Student: The target is an archaeal winged helix-turn-helix transcription repressor HrcA DNA-binding domain-containing protein.

Target sequence: METRLKKLDEIGLETSAFKVLCLLSFNNRPLKPLEIAEWISEKPSTVRARLSELKEYDLVLSTPEGYLSRLNQYDMLMKLYRELKKELCS

Starting nanobody: QVQLQESGGGLVQAGGSLRLSCTASGRSISDFSMGWFRQAPGKEREFVATVSGSGGSTDYADSVKGRFTISRDNAKNTVYLQMNSLKPEDTAVYYCAALEGEDSTEEGDYDYWGQGTQVTVSS

Co-folded model of the target and the binder:
Amino acid sequence: METRLKKLDEIGLETSAFKVLCLLSFNNRPLKPLEIAEWISEKPSTVRARLSELKEYDLVLSTPEGYLSRLNQYDMLMKLYRELKKELCS
Amino acid sequence: QVQLQESGGGLVQAGGSLRLSCTASGRSISDFSMGWFRQAPGKEREFVATVSGSGGSTDYADSVKGRFTISRDNAKNTVYLQMNSLKPEDTAVYYCAALEGEDSTEEGDYDYWGQGTQVTVSS
């Protein structure tokens, strides 16, 4: 859990990796790369590359039905909060 | 879009061999990277082997390297898994899967799946 949160903080808010992670974290079902690509308007190959990176960070898991986030909505909202605090304190 | 059907599973003694087949209908397998996965009782589905659509390159899980061979026959719309030197640990349901694009060892990347065929290796 703590290691995952450190890896989450390394992902920029304006990256396609974060968009993929957000989509998975706010949905209650596994999503296939093709579904994800359609939702975020990216190529399926780009989405599969981002999913591979996220899996290396232990932020998502692969199942036969697609990918799931290992993070809950609270973890994602806390990421946004931490980024906001940085901006306000600088 | 594409339907996959596995066959060739069964009971075999340790040290024996089996050849699994996966026949596709609806579309040509030349459009796909093809893979075999397996799931033992109480365990997660795991990668076994892949063959890419372009160039025919293959990849294998470490636990099966040297014993299993994946091949494709586009003319018969069929992918094969030759399993030699079988061990009780190879007992599982074996699934065929298809993916448009580059092959992958991740089950979540595969779009189409067969129903599975049981392989049981007795000691």
């Amino acid at each position: 859990m703590e290691t995952r949160l450190k890896k989450l903080d390394e992902i920029g808010l304006e990256t396609s990796a974060f968009k993929v992670l957000c989509l998975l974290s706010f949905n209650n079902r596994p999503l296939k790369p093709l579904e994800i690509a359609e939702w975020i308007s990216e190529k399926p190959s780009t989405v599969r590359a981002r999913l591979s990176e996220l899996k290396e960070y232990d932020l998502v898991l692969s199942t036969p039905e697609g990918y799931l986030s290992r993070l809950n909505q609270y973890d994602m909202l806390m990421k946004l909060y931490r980024e906001l605090k940085k901006e306000l304190c600088s | 879009q594409v339907q996959l059907q596995e066959s060739g599973g069964g009971l075999v003694q340790a040290g024996g061999s089996l050849r699994l087949s996966c026949t596709a209908s609806g579309r040509s397998i030349s459009d796909f990277s093809m893979g075999w996965f397996r799931q033992a009782p109480g365990k997660e589905r795991e990668f076994v082997a892949t063959v890419s659509g372009s160039g025919g390159s293959t990849d294998y899980a470490d636990s099966v390297k040297g014993r299993f061979t994946i091949s494709r026959d586009n003319a018969k719309n069929t992918v094969y898994l030759q399993m030699n030197s079988l061990k009780p640990e190879d007992t599982a349901v074996y699934y065929c899967a298809a993916l448009e694009g580059e092959d992958s060892t991740e089950e979540g990347d595969y779009d189409y799946w067969g129903q599975g065929t049981q392989v049981t290796v007795s000691s």

Tutor: All the structures and binding effects we discuss are predicted by computation, not measured.

Student: Numbering sequentially along each chain, what does E102D+D111L in the binder's CDR3 do?

Tutor: The pair is computed to be favorable and becomes the working design. E102 has no stable partner, whereas D102 makes a backbone hydrogen bond to target R48. That arginine also gains a backbone hydrogen bond with binder D103 and a salt bridge with binder D109. L111 gives up the aspartate's packing on target L34. The gains around R48 may outweigh that loss, but neither replacement can be credited alone.

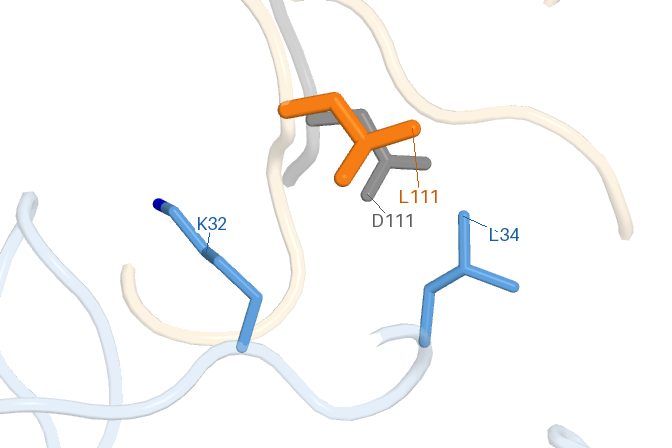
D111L beside target K32 and L34, with the old side chain gray, the new one orange and target residues blue. Here and below, any dashes link polar atoms that lie close in one sampled model; only those that persist from model to model count as bonds in the text.

Student: What about G108N?

Tutor: It is far inferior by the score. The glycine's backbone hydrogen-bonds to target S62 and to the backbone of target T63. With asparagine, the nanobody has no reliable placement, perhaps because such a close approach leaves little room for a side chain.

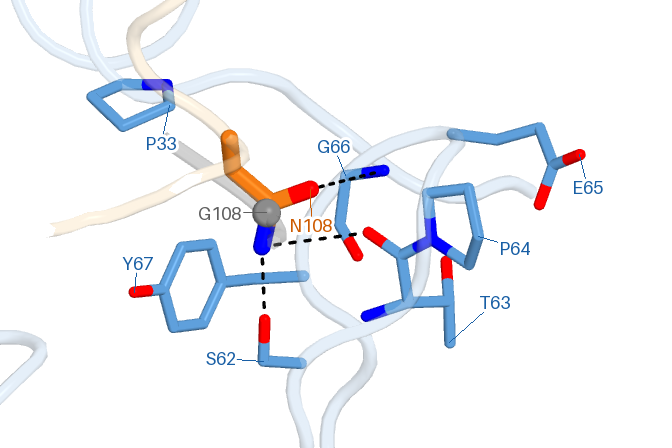
G108N among target P33, S62, T63, G66 and Y67.

Student: And L111E?

Tutor: This variant is superior by the score and is carried forward. Leucine has no lasting contact, while glutamate grazes target L34. The recently gained bonds to target R48 disappear, so the contacts do not readily explain the improvement.

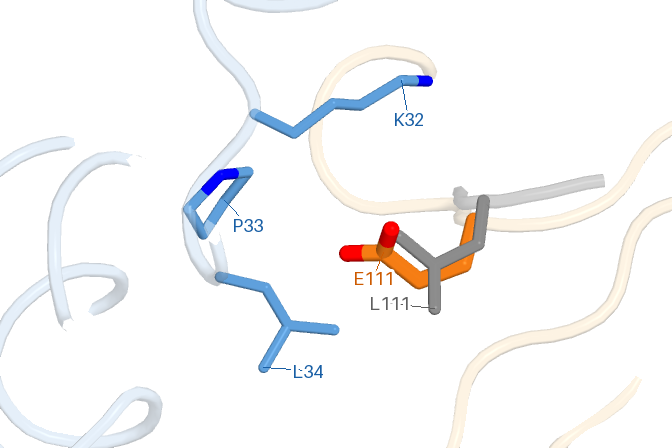
L111E near target K32, P33 and L34.

Student: How does E106I+D109Q+E111L fare?

Tutor: It is computed to be strongly unfavorable. In the working design, E106 forms a salt bridge with target K55, and D109 lies against target R48 and Y67, hydrogen-bonding to the tyrosine. The variant docks differently, with I106 against target I11, E53 and Y57, Q109 just reaching Y57, and L111 without a partner. Removing these acids plausibly spoils the match to a basic surface.

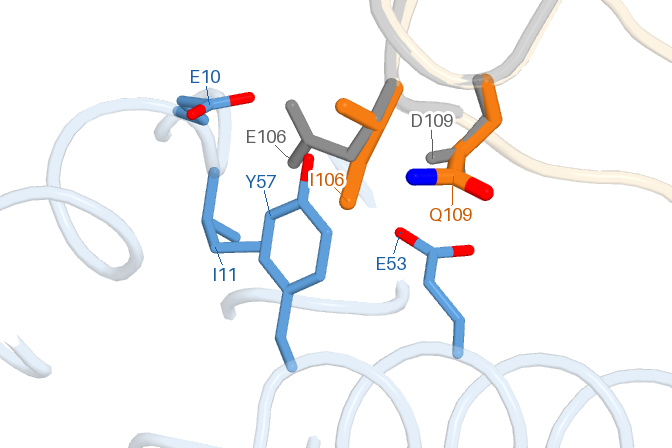
E106I+D109Q with target E10, I11, E53 and Y57, the old binder laid onto the new pose.

Student: What happens with E107M?

Tutor: The replacement is computed to be favorable and joins the working design. Methionine rests on target S62, T63 and P64, as glutamate does, and adds a backbone hydrogen bond to S62. Binder D102 also regains its backbone bond to target R48. A flexible, nonpolar side chain may suit this uncharged patch better than a carboxylate.

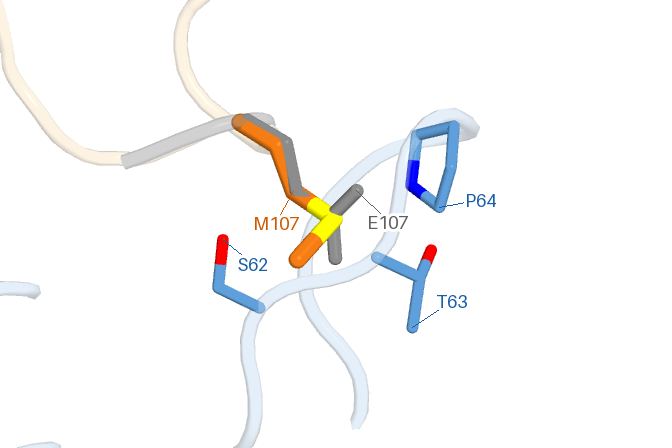
E107M against target S62, T63 and P64.

Student: And E106Q+G108A?

Tutor: By the score, it is far inferior. Q106 still lies against target K55 but loses the salt bridge, along with a hydrogen bond to target S62. A108 keeps glycine's backbone bonds, adds one to target K32, and presses on target S62, G66 and Y67. Elsewhere, binder D102 and W113 lose their hydrogen bonds to target R48 and P64, respectively. The missing charge, crowding by the methyl group, or both could be responsible.

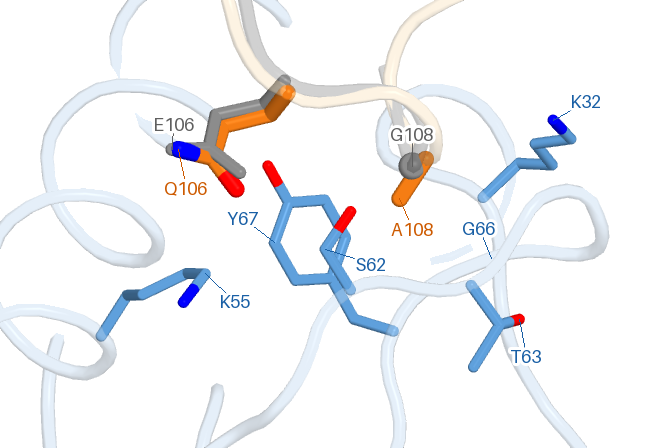
E106Q+G108A with target K32, K55, S62, G66 and Y67.

Student: What comes of D102N+S104N+D109G?

Tutor: The combination is computed to be highly unfavorable, and no dependable pose emerges. Beforehand, D102 bonds to target R48 through the backbone, S104 brushes it, and D109 engages both it and target Y67. Losing the D109 side chain is a plausible cause, though this variant does not isolate it.

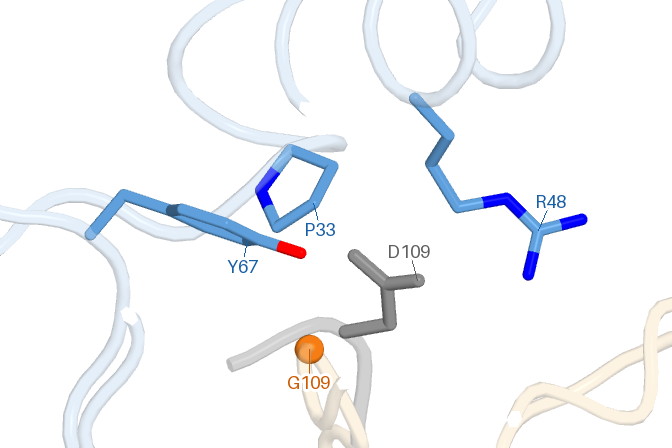
D109G near target P33, R48 and Y67, the variant laid onto the earlier pose.

Student: How about S104Q+G108A+E111K?

Tutor: It is far inferior by the score, with no trustworthy docking. In the working design, S104 lightly touches target R48, and E111 skims target K32 and L34. Lysine might be repelled by K32, and alanine might disturb the backbone pairing with target T63, but their effects cannot be separated.

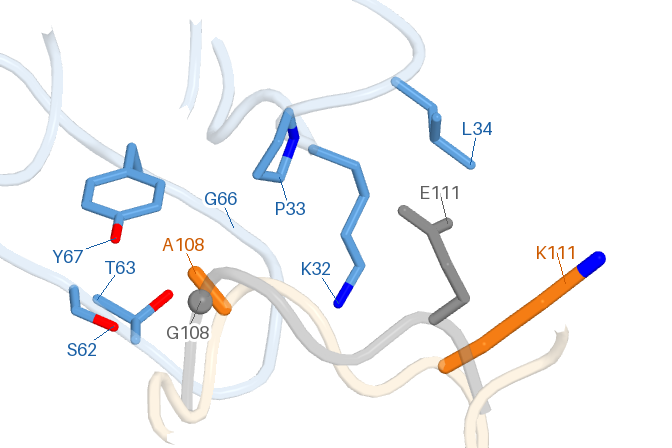
G108A+E111K with target K32, L34, S62 and T63.

Student: And G108H alone?

Tutor: Histidine is computed to be very unfavorable. Glycine's backbone bonds to target S62 and T63 give way to an uncertain pose. As with asparagine, the side chain probably lacks room, or the loop needs a backbone shape that glycine adopts most easily.

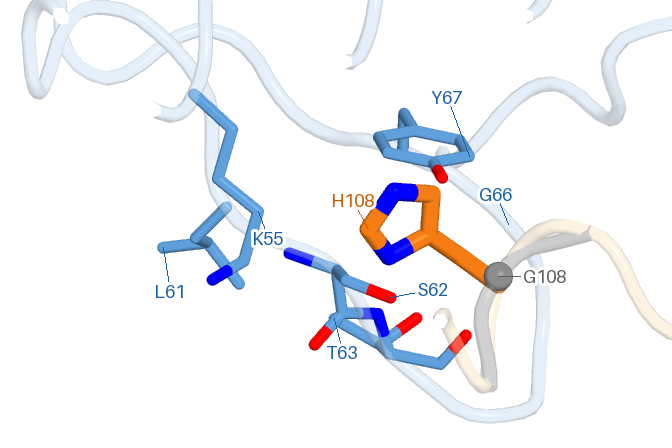
G108H near target S62, T63, G66 and Y67, the variant laid onto the earlier pose.

Student: What does S54D+D103M+E106D do?

Tutor: It is about level by the score, so the working design stays. Binder position 54, in CDR2, has no regular contact either way. M103 loses a faint touch on target R48, and binder D102 loses its backbone bond there. D106 drops the hydrogen bond to target S62 but keeps the packing and salt bridge with target K55, suggesting that the shorter acid suffices.

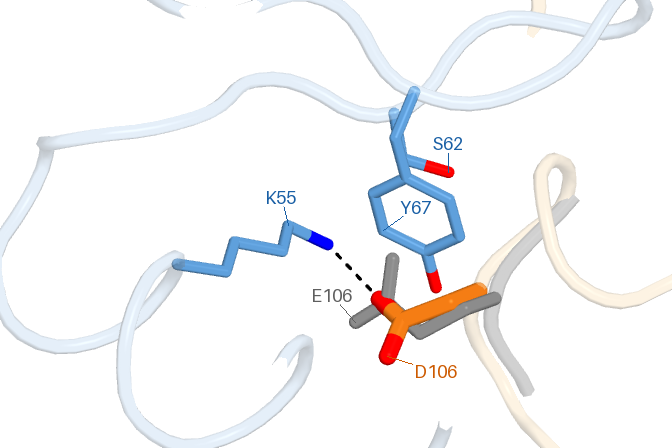
E106D beside target K55, S62 and Y67.

Student: What about L99D, near the start of CDR3?

Tutor: It is computed to be unfavorable. Leucine only grazes target R48, while aspartate forms a salt bridge with it, so the contacts alone do not explain the result. Stripping water from the new charge may cost more than the bridge returns, or leucine may help support the loop.

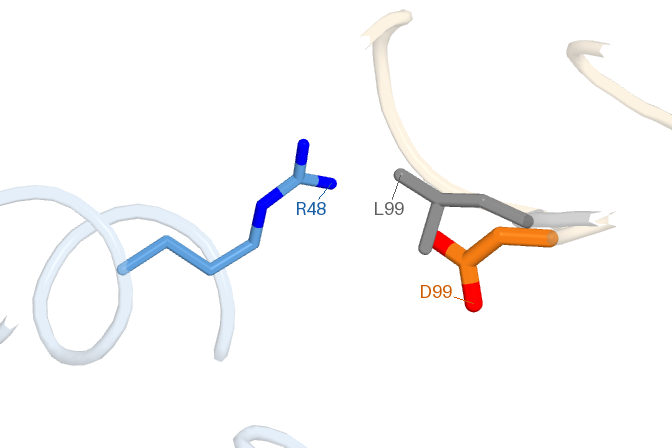
L99D beside target R48.

Student: And L99V+D103I+E106D?

Tutor: Superior by the score, this variant becomes the working design. V99 keeps the light touch on target R48. I103 makes a backbone hydrogen bond to that arginine, which D103 only brushes, and binder E100 gains one too. D106 retains the salt bridge to target K55 but not the bond to target S62. The loop may now present its backbone better to R48, though no single replacement can take the credit.

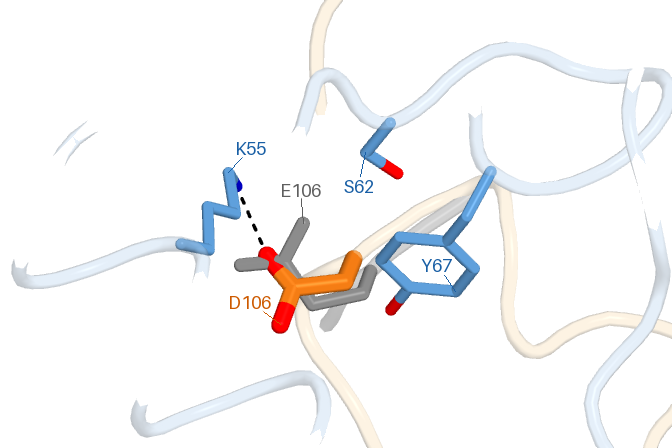
E106D with target K55, S62 and Y67.

Student: How does M107L+E111D compare?

Tutor: It is far inferior by the score. L107 still rests on target T63 and P64 but loses both packing and backbone bonding with target S62. Where E111 sits against target L34, D111 only skims it and target K32 and R48. R48 also loses its backbone bonds with binder D102 and I103, and the salt bridge it has with D109 in the working design. Even conservative replacements appear able to unsettle much of the loop.

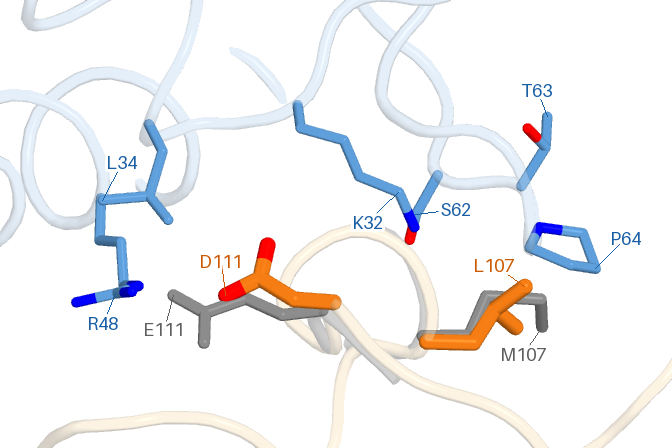
M107L+E111D with target K32, L34, R48, S62, T63 and P64.

Student: What is the effect of E111P?

Tutor: Proline is computed to be unfavorable. Packing on target L34 gives way to a glancing contact with target K32. The ring may lack the reach, or may constrain the backbone awkwardly.

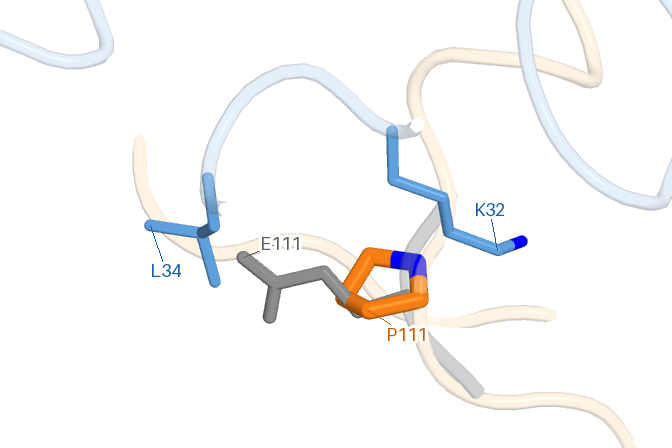
E111P near target K32 and L34.

Student: And E111M?

Tutor: It is computed to be roughly neutral, so glutamate stays. Methionine leans on target K32 instead of L34. One contact may compensate for the other, which suggests that a negative charge is not essential here.

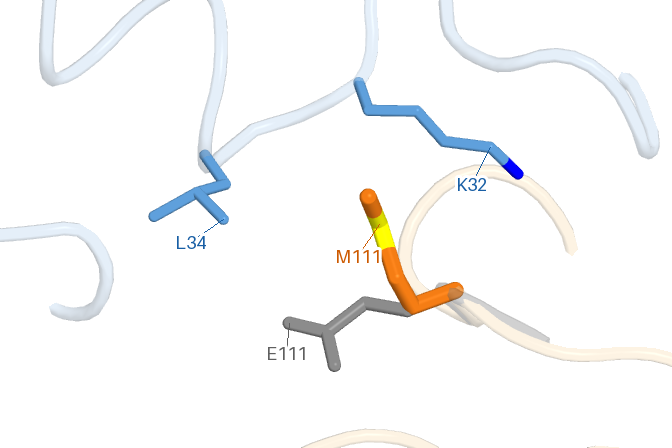
E111M near target K32 and L34.

Student: What happens with D109F?

Tutor: By the score, it is greatly inferior. Phenylalanine still lies against target R48 and Y67 but cannot supply aspartate's salt bridge or hydrogen bond. Binder D102 and I103 lose their backbone bonds to R48, as M107 does to target S62. New contacts from binder D106 to S62 and Y67 do not compensate. The carboxylate probably helps position the arginine for the rest of the loop.

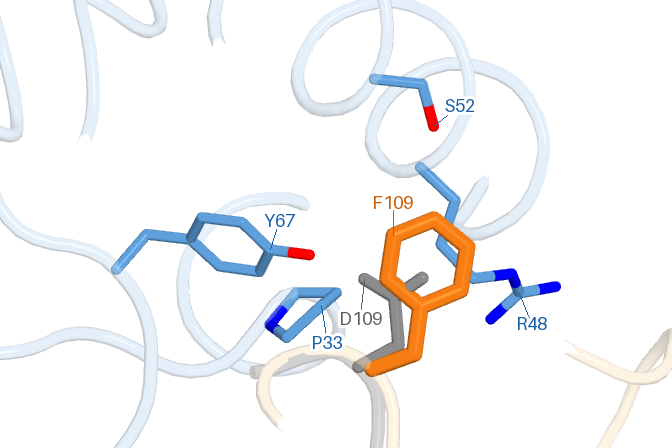
D109F among target P33, R48, S52 and Y67.

Student: Which design is best overall?

Tutor: The one carrying L99V+E102D+D103I+E106D+M107+D111E changes, with methionine replacing E107, is far superior to the start by the score, and its predicted interface is confident.

Final sequence: QVQLQESGGGLVQAGGSLRLSCTASGRSISDFSMGWFRQAPGKEREFVATVSGSGGSTDYADSVKGRFTISRDNAKNTVYLQMNSLKPEDTAVYYCAAVEGDISTDMGDYEYWGQGTQVTVSS

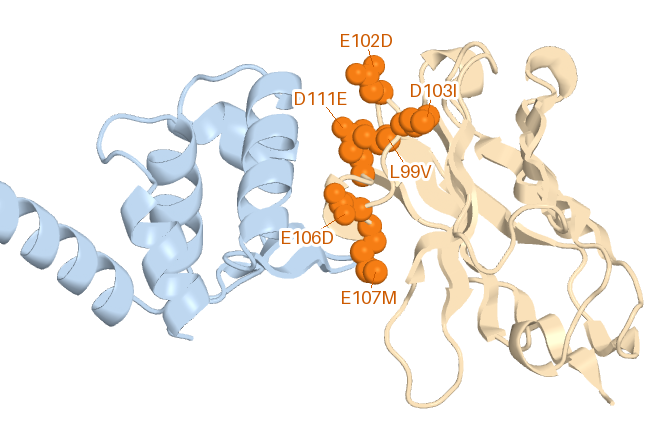
The final complex, with the target pale blue, the binder pale orange and side chains that differ from the start as orange spheres.

Student: So what does this target want from a binder?

Tutor: The predictions favor a CDR3 that lays its backbone against target S62 and T63, with glycine at binder position 108 and methionine at 107. On either side they favor acids: aspartate or glutamate at 106 for target K55, and aspartate at 109 for target R48 and Y67. Binder positions 100, 102 and 103 hold R48 through backbone bonds, and Y110 does likewise with target K32, while framework R45 and W113 rest on target P64.

They also prefer a nonpolar residue to aspartate at binder position 99, and a long, flexible side chain such as glutamate or methionine at 111, rather than proline. Above all, they argue against adding a side chain at 108 or removing the acid at 109.